Interviewer: A tryptophan on a helix of the target, a Sel1 repeat family protein from an Alphaproteobacteria bacterium, offers its broad ring to a nanobody.

The target sequence is MGDVASARLFYERAAEAGDGQAALRLGETYDPNFLERAKLRAIKGDPKTAASWYWRAKELGVAEADILLKGVTK

The starting nanobody is QVQLVESGGGLVQPRGSLRLSCAASGFYIEFFKMSWYRQAPGKEREMVSTIDRSGGSTNYSDSVKGRFTISRDNAKNTVYLHMNSLKPEDTAVYYCNAGKSDRFPWGQGTQVTVSS

In silico complex, binder last:
Amino acid sequence: MGDVASARLFYERAAEAGDGQAALRLGETYDPNFLERAKLRAIKGDPKTAASWYWRAKELGVAEADILLKGVTK
Amino acid sequence: QVQLVESGGGLVQPRGSLRLSCAASGFYIEFFKMSWYRQAPGKEREMVSTIDRSGGSTNYSDSVKGRFTISRDNAKNTVYLHMNSLKPEDTAVYYCNAGKSDRFPWGQGTQVTVSS
């Protein structure tokens, strides 16, 4: 697995093409809760970007995004 | 929490104008098409206007076409509805929404009342 920046670019292309799982994964790379659990403390998250991608994943049919969305919007 | 807050409604004379605002928090509107809806007493909520993510493509219901203009300011995380030539039949509570409306939380809306 390359660095987070490379992962974000890959997932962004897929998400913009309608891949709901890619939108979910992209949201995770911005999610402070996920970054902490993955021990990626050098990577800066952004809860609003994460929430935005999780909502996109919901629209694309990924129901799991609801749980993740609640975790970043407190 | 993700939230949309509508404002700018009020009581206005026929042929008057109003500008409605929709402020988003907890997420970025640049990720979504945005829409305005309205609900008059005793009627179903109906779509009024939509605007794509960039603002380059807009749509309007036949009842408001030519009188209302939707716009967005992604940097301010805000969507607008400029309403001109208002008629009594435009009286309703106006709501904005993001993306597919069946899943996004509705705000309280803003009341527009056009006197007869």

How does it sit?

Designer: Numbering each chain sequentially, without an antibody scheme, that tryptophan is W55. The binder's F32, F104 and P105 lie against it, while its Y28 and F31 cover the neighboring helical surface. All structures and changes in binding here are computed, and none is measured.

Interviewer: What about F104M, in CDR3, where the phenylalanine rests on the target's W55?

Designer: Predicted binding is weaker than for the starting design, our incumbent. The variant has no reliable placement, but a flexible methionine may match the tryptophan less well than a flat ring does.

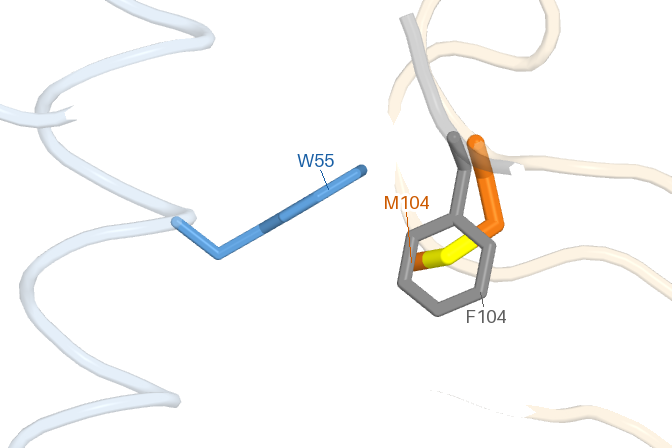
F104M beside the target's W55, with the old side chain gray, the new one orange and target residues blue. These views use one predicted model apiece and draw its polar contacts as dashes; the text counts only contacts that most of the models share.

Interviewer: And R103M next door? That arginine only grazes the target's W55 and K58.

Designer: It is predicted to diminish binding sharply. The new contacts are uncertain, and such light contact before does little to explain the loss.

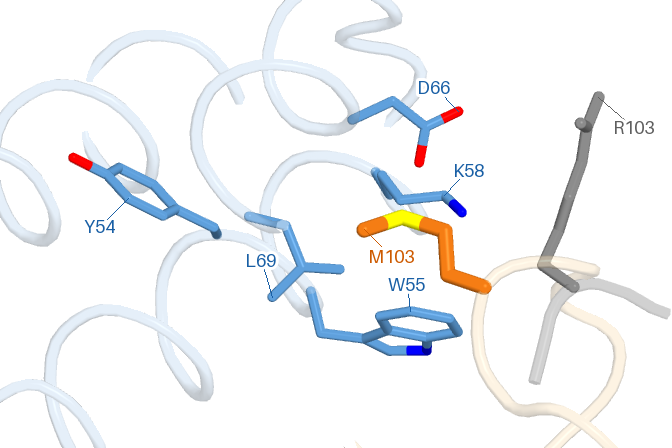
R103M laid onto the earlier pose, with target residues including W55 and K58.

Interviewer: The binder's P105 also leans on the target's W55. What does P105I do?

Designer: That variant is expected to be a much weaker binder, and its position is unresolved. Proline restricts the backbone, which may help shape the end of CDR3.

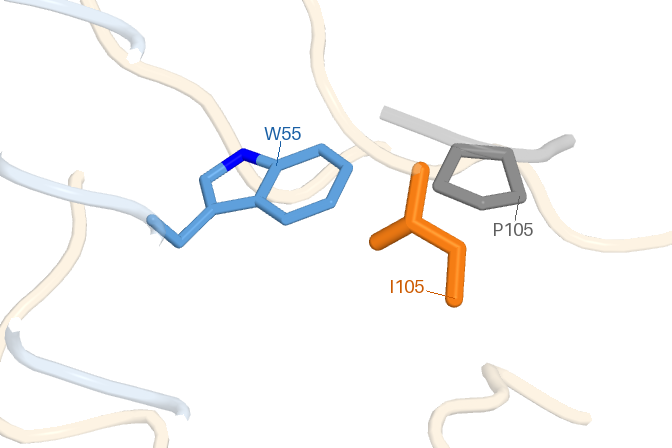
P105I laid onto the earlier pose, beside the target's W55.

Interviewer: How does F104I fare, replacing the ring against the target's W55 with a branched chain?

Designer: Predicted binding is greatly reduced, with no dependable pose. Isoleucine is hydrophobic too, so shape probably matters here.

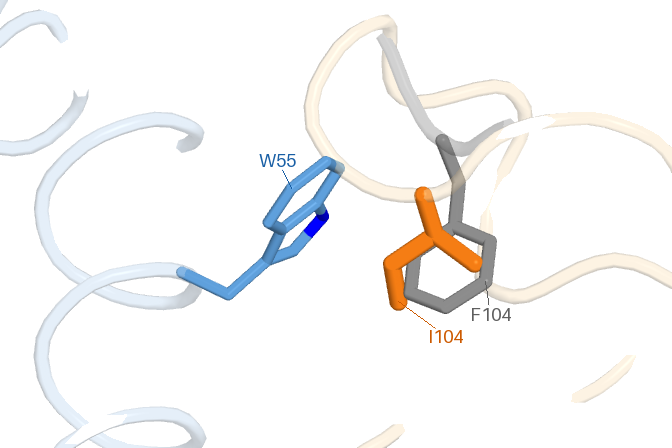
F104I laid onto the earlier pose, beside the target's W55.

Interviewer: R103F puts a ring where arginine brushes the target's W55 and K58. What happens?

Designer: It is predicted to destabilize the complex severely, leaving the arrangement unclear. Both substitutions here remove a charged, hydrogen-bonding group, which might support the loop's conformation.

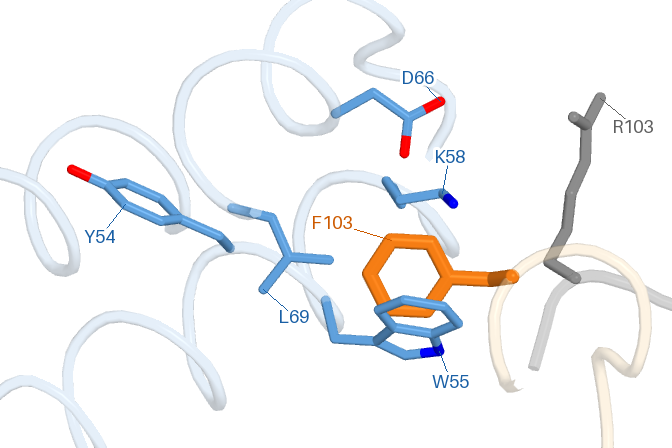
R103F laid onto the earlier pose, with target residues including W55 and K58.

Interviewer: In CDR3, A98 just reaches the target's E59. What of A98R?

Designer: Predicted binding is far weaker, and no trustworthy pose emerges. Arginine could in principle pair with glutamate, but the base of the loop may lack room for it.

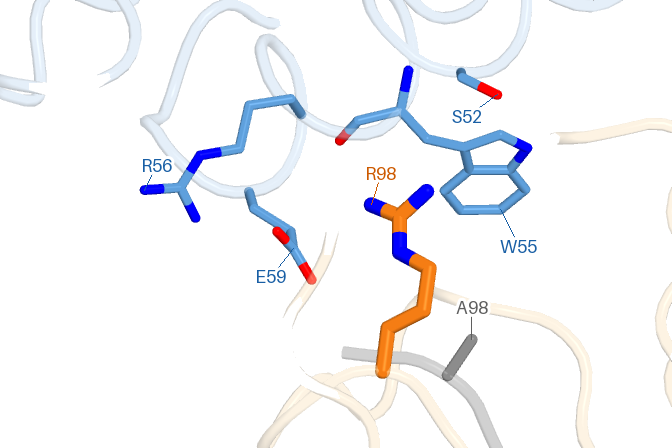
A98R with the target's S52, W55, R56 and E59.

Interviewer: In CDR1, F27 skims the target's K48 and S52. And F27H?

Designer: This is expected to be a far weaker binder, with contacts that cannot be assigned. The phenylalanine may brace CDR1, a job less suited to polar histidine.

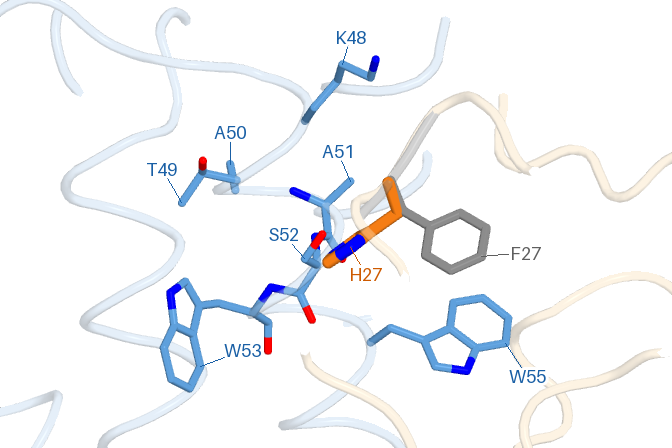
F27H laid onto the earlier pose, with target residues including K48 and S52.

Interviewer: The binder's F31 sits against the target's S52 and W53, and its backbone hydrogen-bonds to R56. What does F31V give?

Designer: Predicted binding is reduced. The pose is in doubt, but valine is probably too short to cover the same surface.

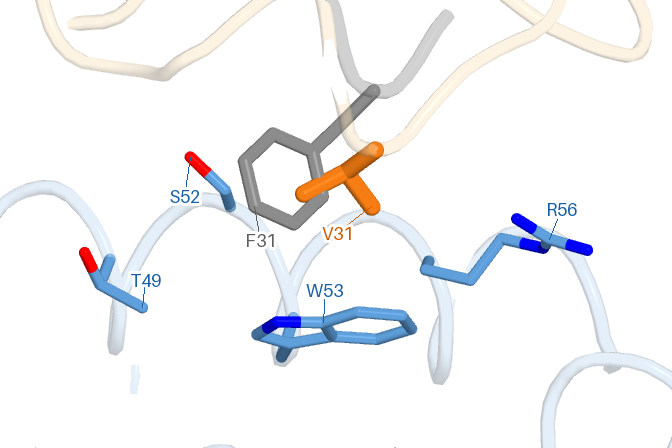
F31V with the target's T49, S52, W53 and R56.

Interviewer: And F31L, at that same spot on the target's S52 and W53?

Designer: It is also predicted to diminish binding, without a settled pose. Leucine reaches farther than valine, so the pair suggests a preference for a broad aromatic face.

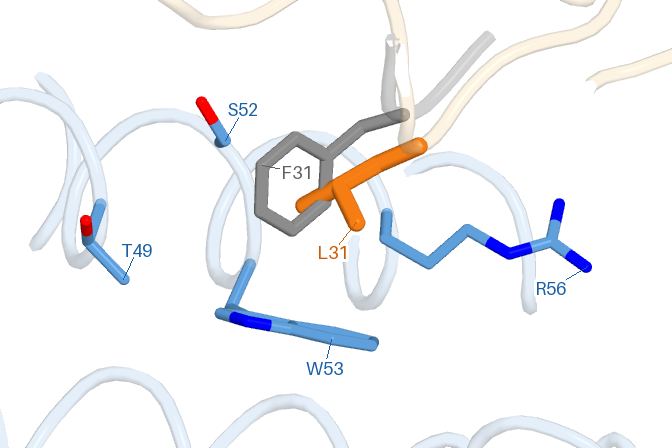
F31L with the target's T49, S52, W53 and R56.

Interviewer: In CDR2, R53 forms a salt bridge with the target's E16, close to the like charge of its R56. What about R53K?

Designer: It is predicted to boost binding, and this variant becomes the incumbent. Lysine keeps the salt bridge and remains near R56, so the contacts do not explain the gain. Its smaller charged tip may fit more comfortably there.

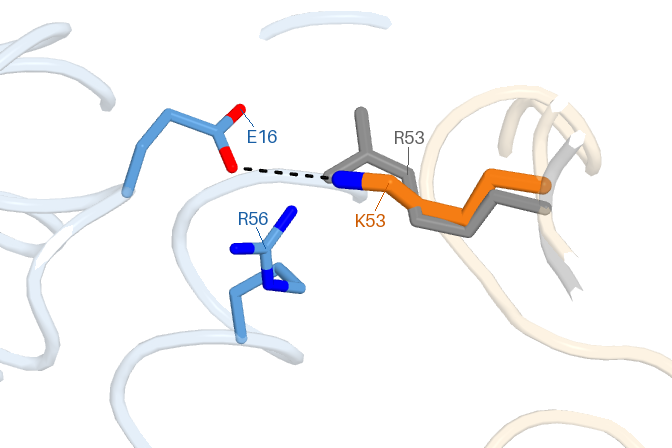
R53K with the target's E16 and R56.

Interviewer: With R53K carried forward, what does F104M do to the ring resting on the target's W55?

Designer: Predicted binding is weaker than the incumbent's. This time methionine is modelled against W55, which suggests that keeping contact does not make up for losing the ring.

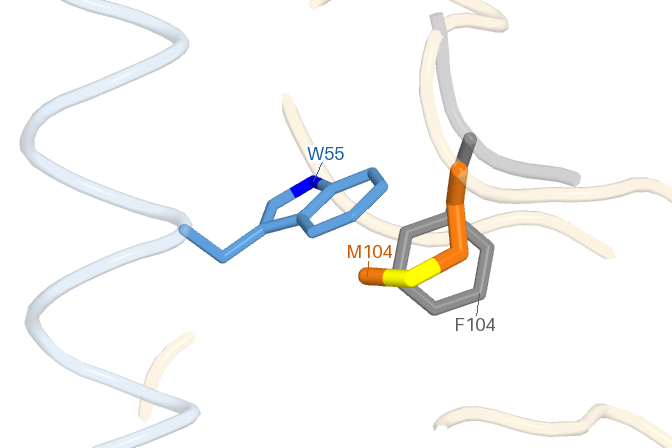
F104M beside the target's W55.

Interviewer: G99, in CDR3, makes glancing contact with the target's E59. How about G99S?

Designer: That is predicted to destabilize the complex greatly, and the placement is unreliable. The loop may need glycine's backbone freedom or its lack of a side chain.

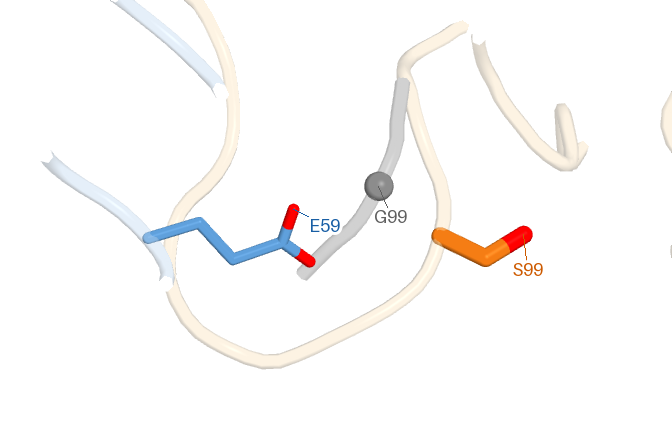
G99S beside the target's E59.

Interviewer: And A98R on this incumbent, where alanine still lightly meets the target's E59?

Designer: Predicted binding is again much reduced, with no clear pose. Crowding remains a plausible cause.

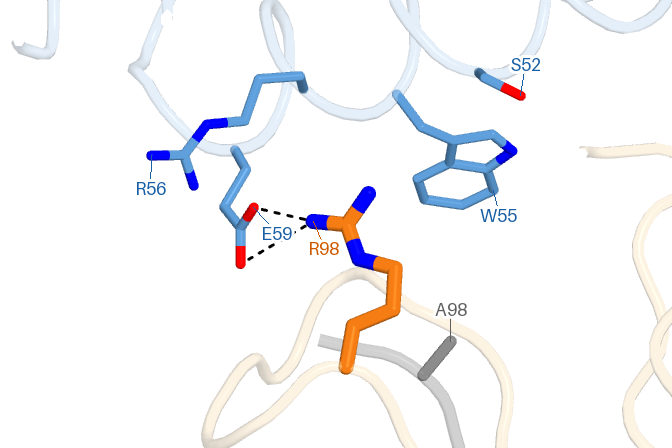
A98R with the target's S52, W55, R56 and E59.

Interviewer: What about F27P, at the ring that grazes the target's K48 and S52?

Designer: The variant is expected to be a much weaker binder, its geometry uncertain. Like histidine, proline may fail to supply the hydrophobic bulk supporting CDR1, and it constrains the backbone too.

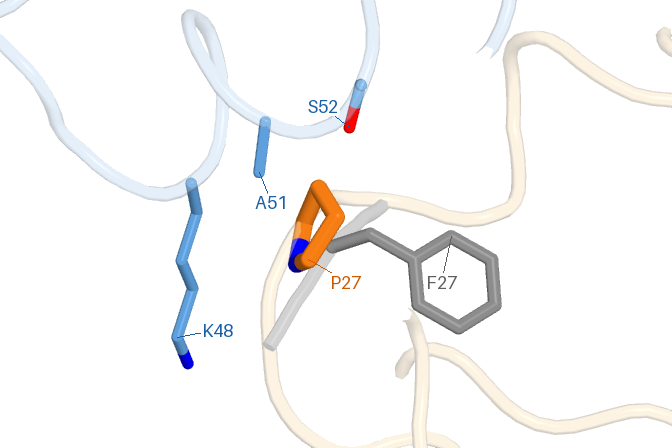
F27P laid onto the earlier pose, with the target's K48, A51 and S52.

Interviewer: The binder's F32 nestles among the target's S52, W55, R56 and E59. What follows from F32Y?

Designer: Predicted binding is far weaker, and the variant cannot be placed with confidence. Only a hydroxyl is added, so the space may be too tight or lack a hydrogen-bond partner.

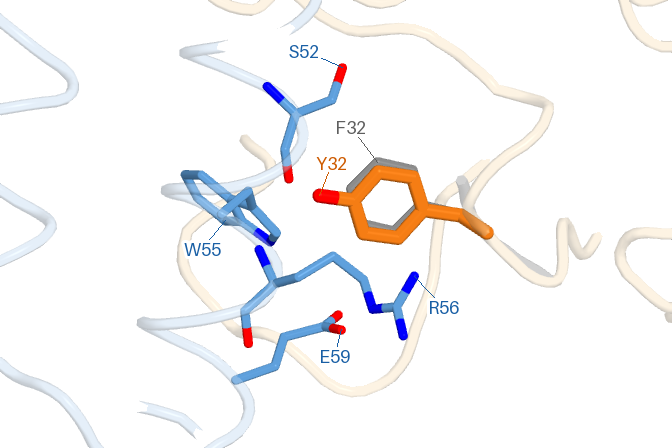
F32Y laid onto the earlier pose, with the target's S52, W55, R56 and E59.

Interviewer: And P105L, replacing the proline against the target's W55?

Designer: It is predicted to diminish binding heavily, with no firm pose. As with isoleucine, a larger hydrophobic chain seems a poor substitute for proline's compact, rigid ring.

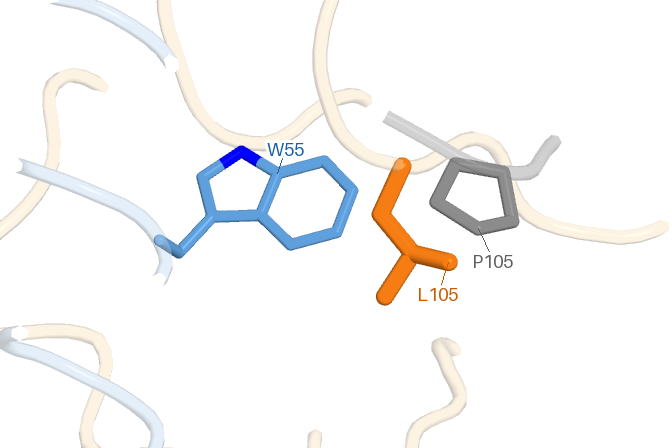
P105L laid onto the earlier pose, beside the target's W55.

Interviewer: E30, in CDR1, has no lasting contact with the target. What does E30R do?

Designer: Predicted binding is greatly improved, making this the incumbent. Arginine has no lasting contact either. Elsewhere, the binder's F31 gains contact with the target's T49, and its K100 loses a hydrogen bond to the backbone of the target's E59. The charge reversal may shift CDR1 or alter longer-range electrostatics, but the contacts leave the cause open.

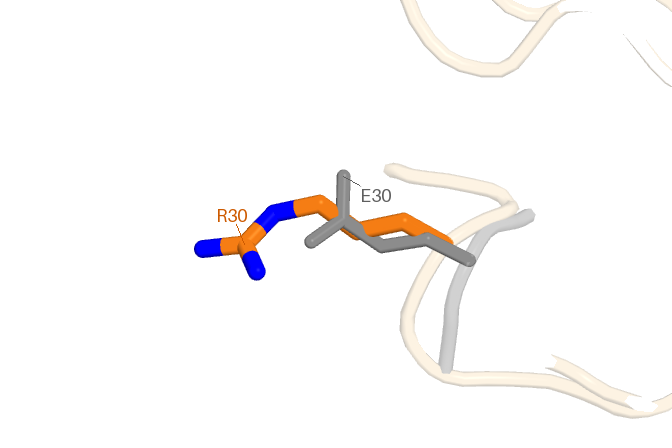
E30R, with no target residue close enough to be drawn.

Interviewer: Which design is best overall?

Designer: The one carrying R53K and E30R. Its predicted binding is far stronger than at the start, with moderate confidence in the interface.

Its sequence is QVQLVESGGGLVQPRGSLRLSCAASGFYIRFFKMSWYRQAPGKEREMVSTIDKSGGSTNYSDSVKGRFTISRDNAKNTVYLHMNSLKPEDTAVYYCNAGKSDRFPWGQGTQVTVSS

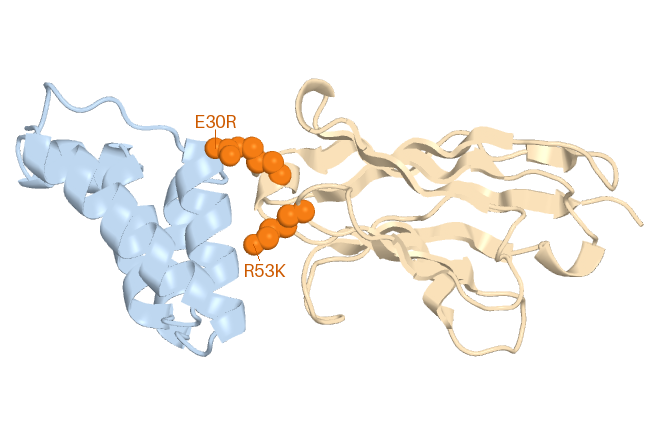
The final complex, with the target pale blue, the binder pale orange and the side chains changed by E30R and R53K as orange spheres.

Interviewer: What does this target want from a binder?

Designer: The predictions favor a closely fitted hydrophobic surface around the target's W55, supplied by the binder's F32, F104, P105 and framework V2. They favor the binder's F31 across the target's T49, S52 and W53. The binder's Y28, never varied, lies along the target's D46, K48 and T49 and hydrogen-bonds to D46, while the backbone of its K100 bonds to the target's E59.

Among the binder's charged positions, they prefer lysine over arginine at 53, facing the target's E16, and arginine over glutamate at 30. They also favor keeping F27, A98, G99 and R103, though these make little contact. The changes they disfavor are aliphatic replacements for F31, F104 or P105, a hydroxyl on F32, added bulk at 98 or 99, and a hydrophobic residue at 103.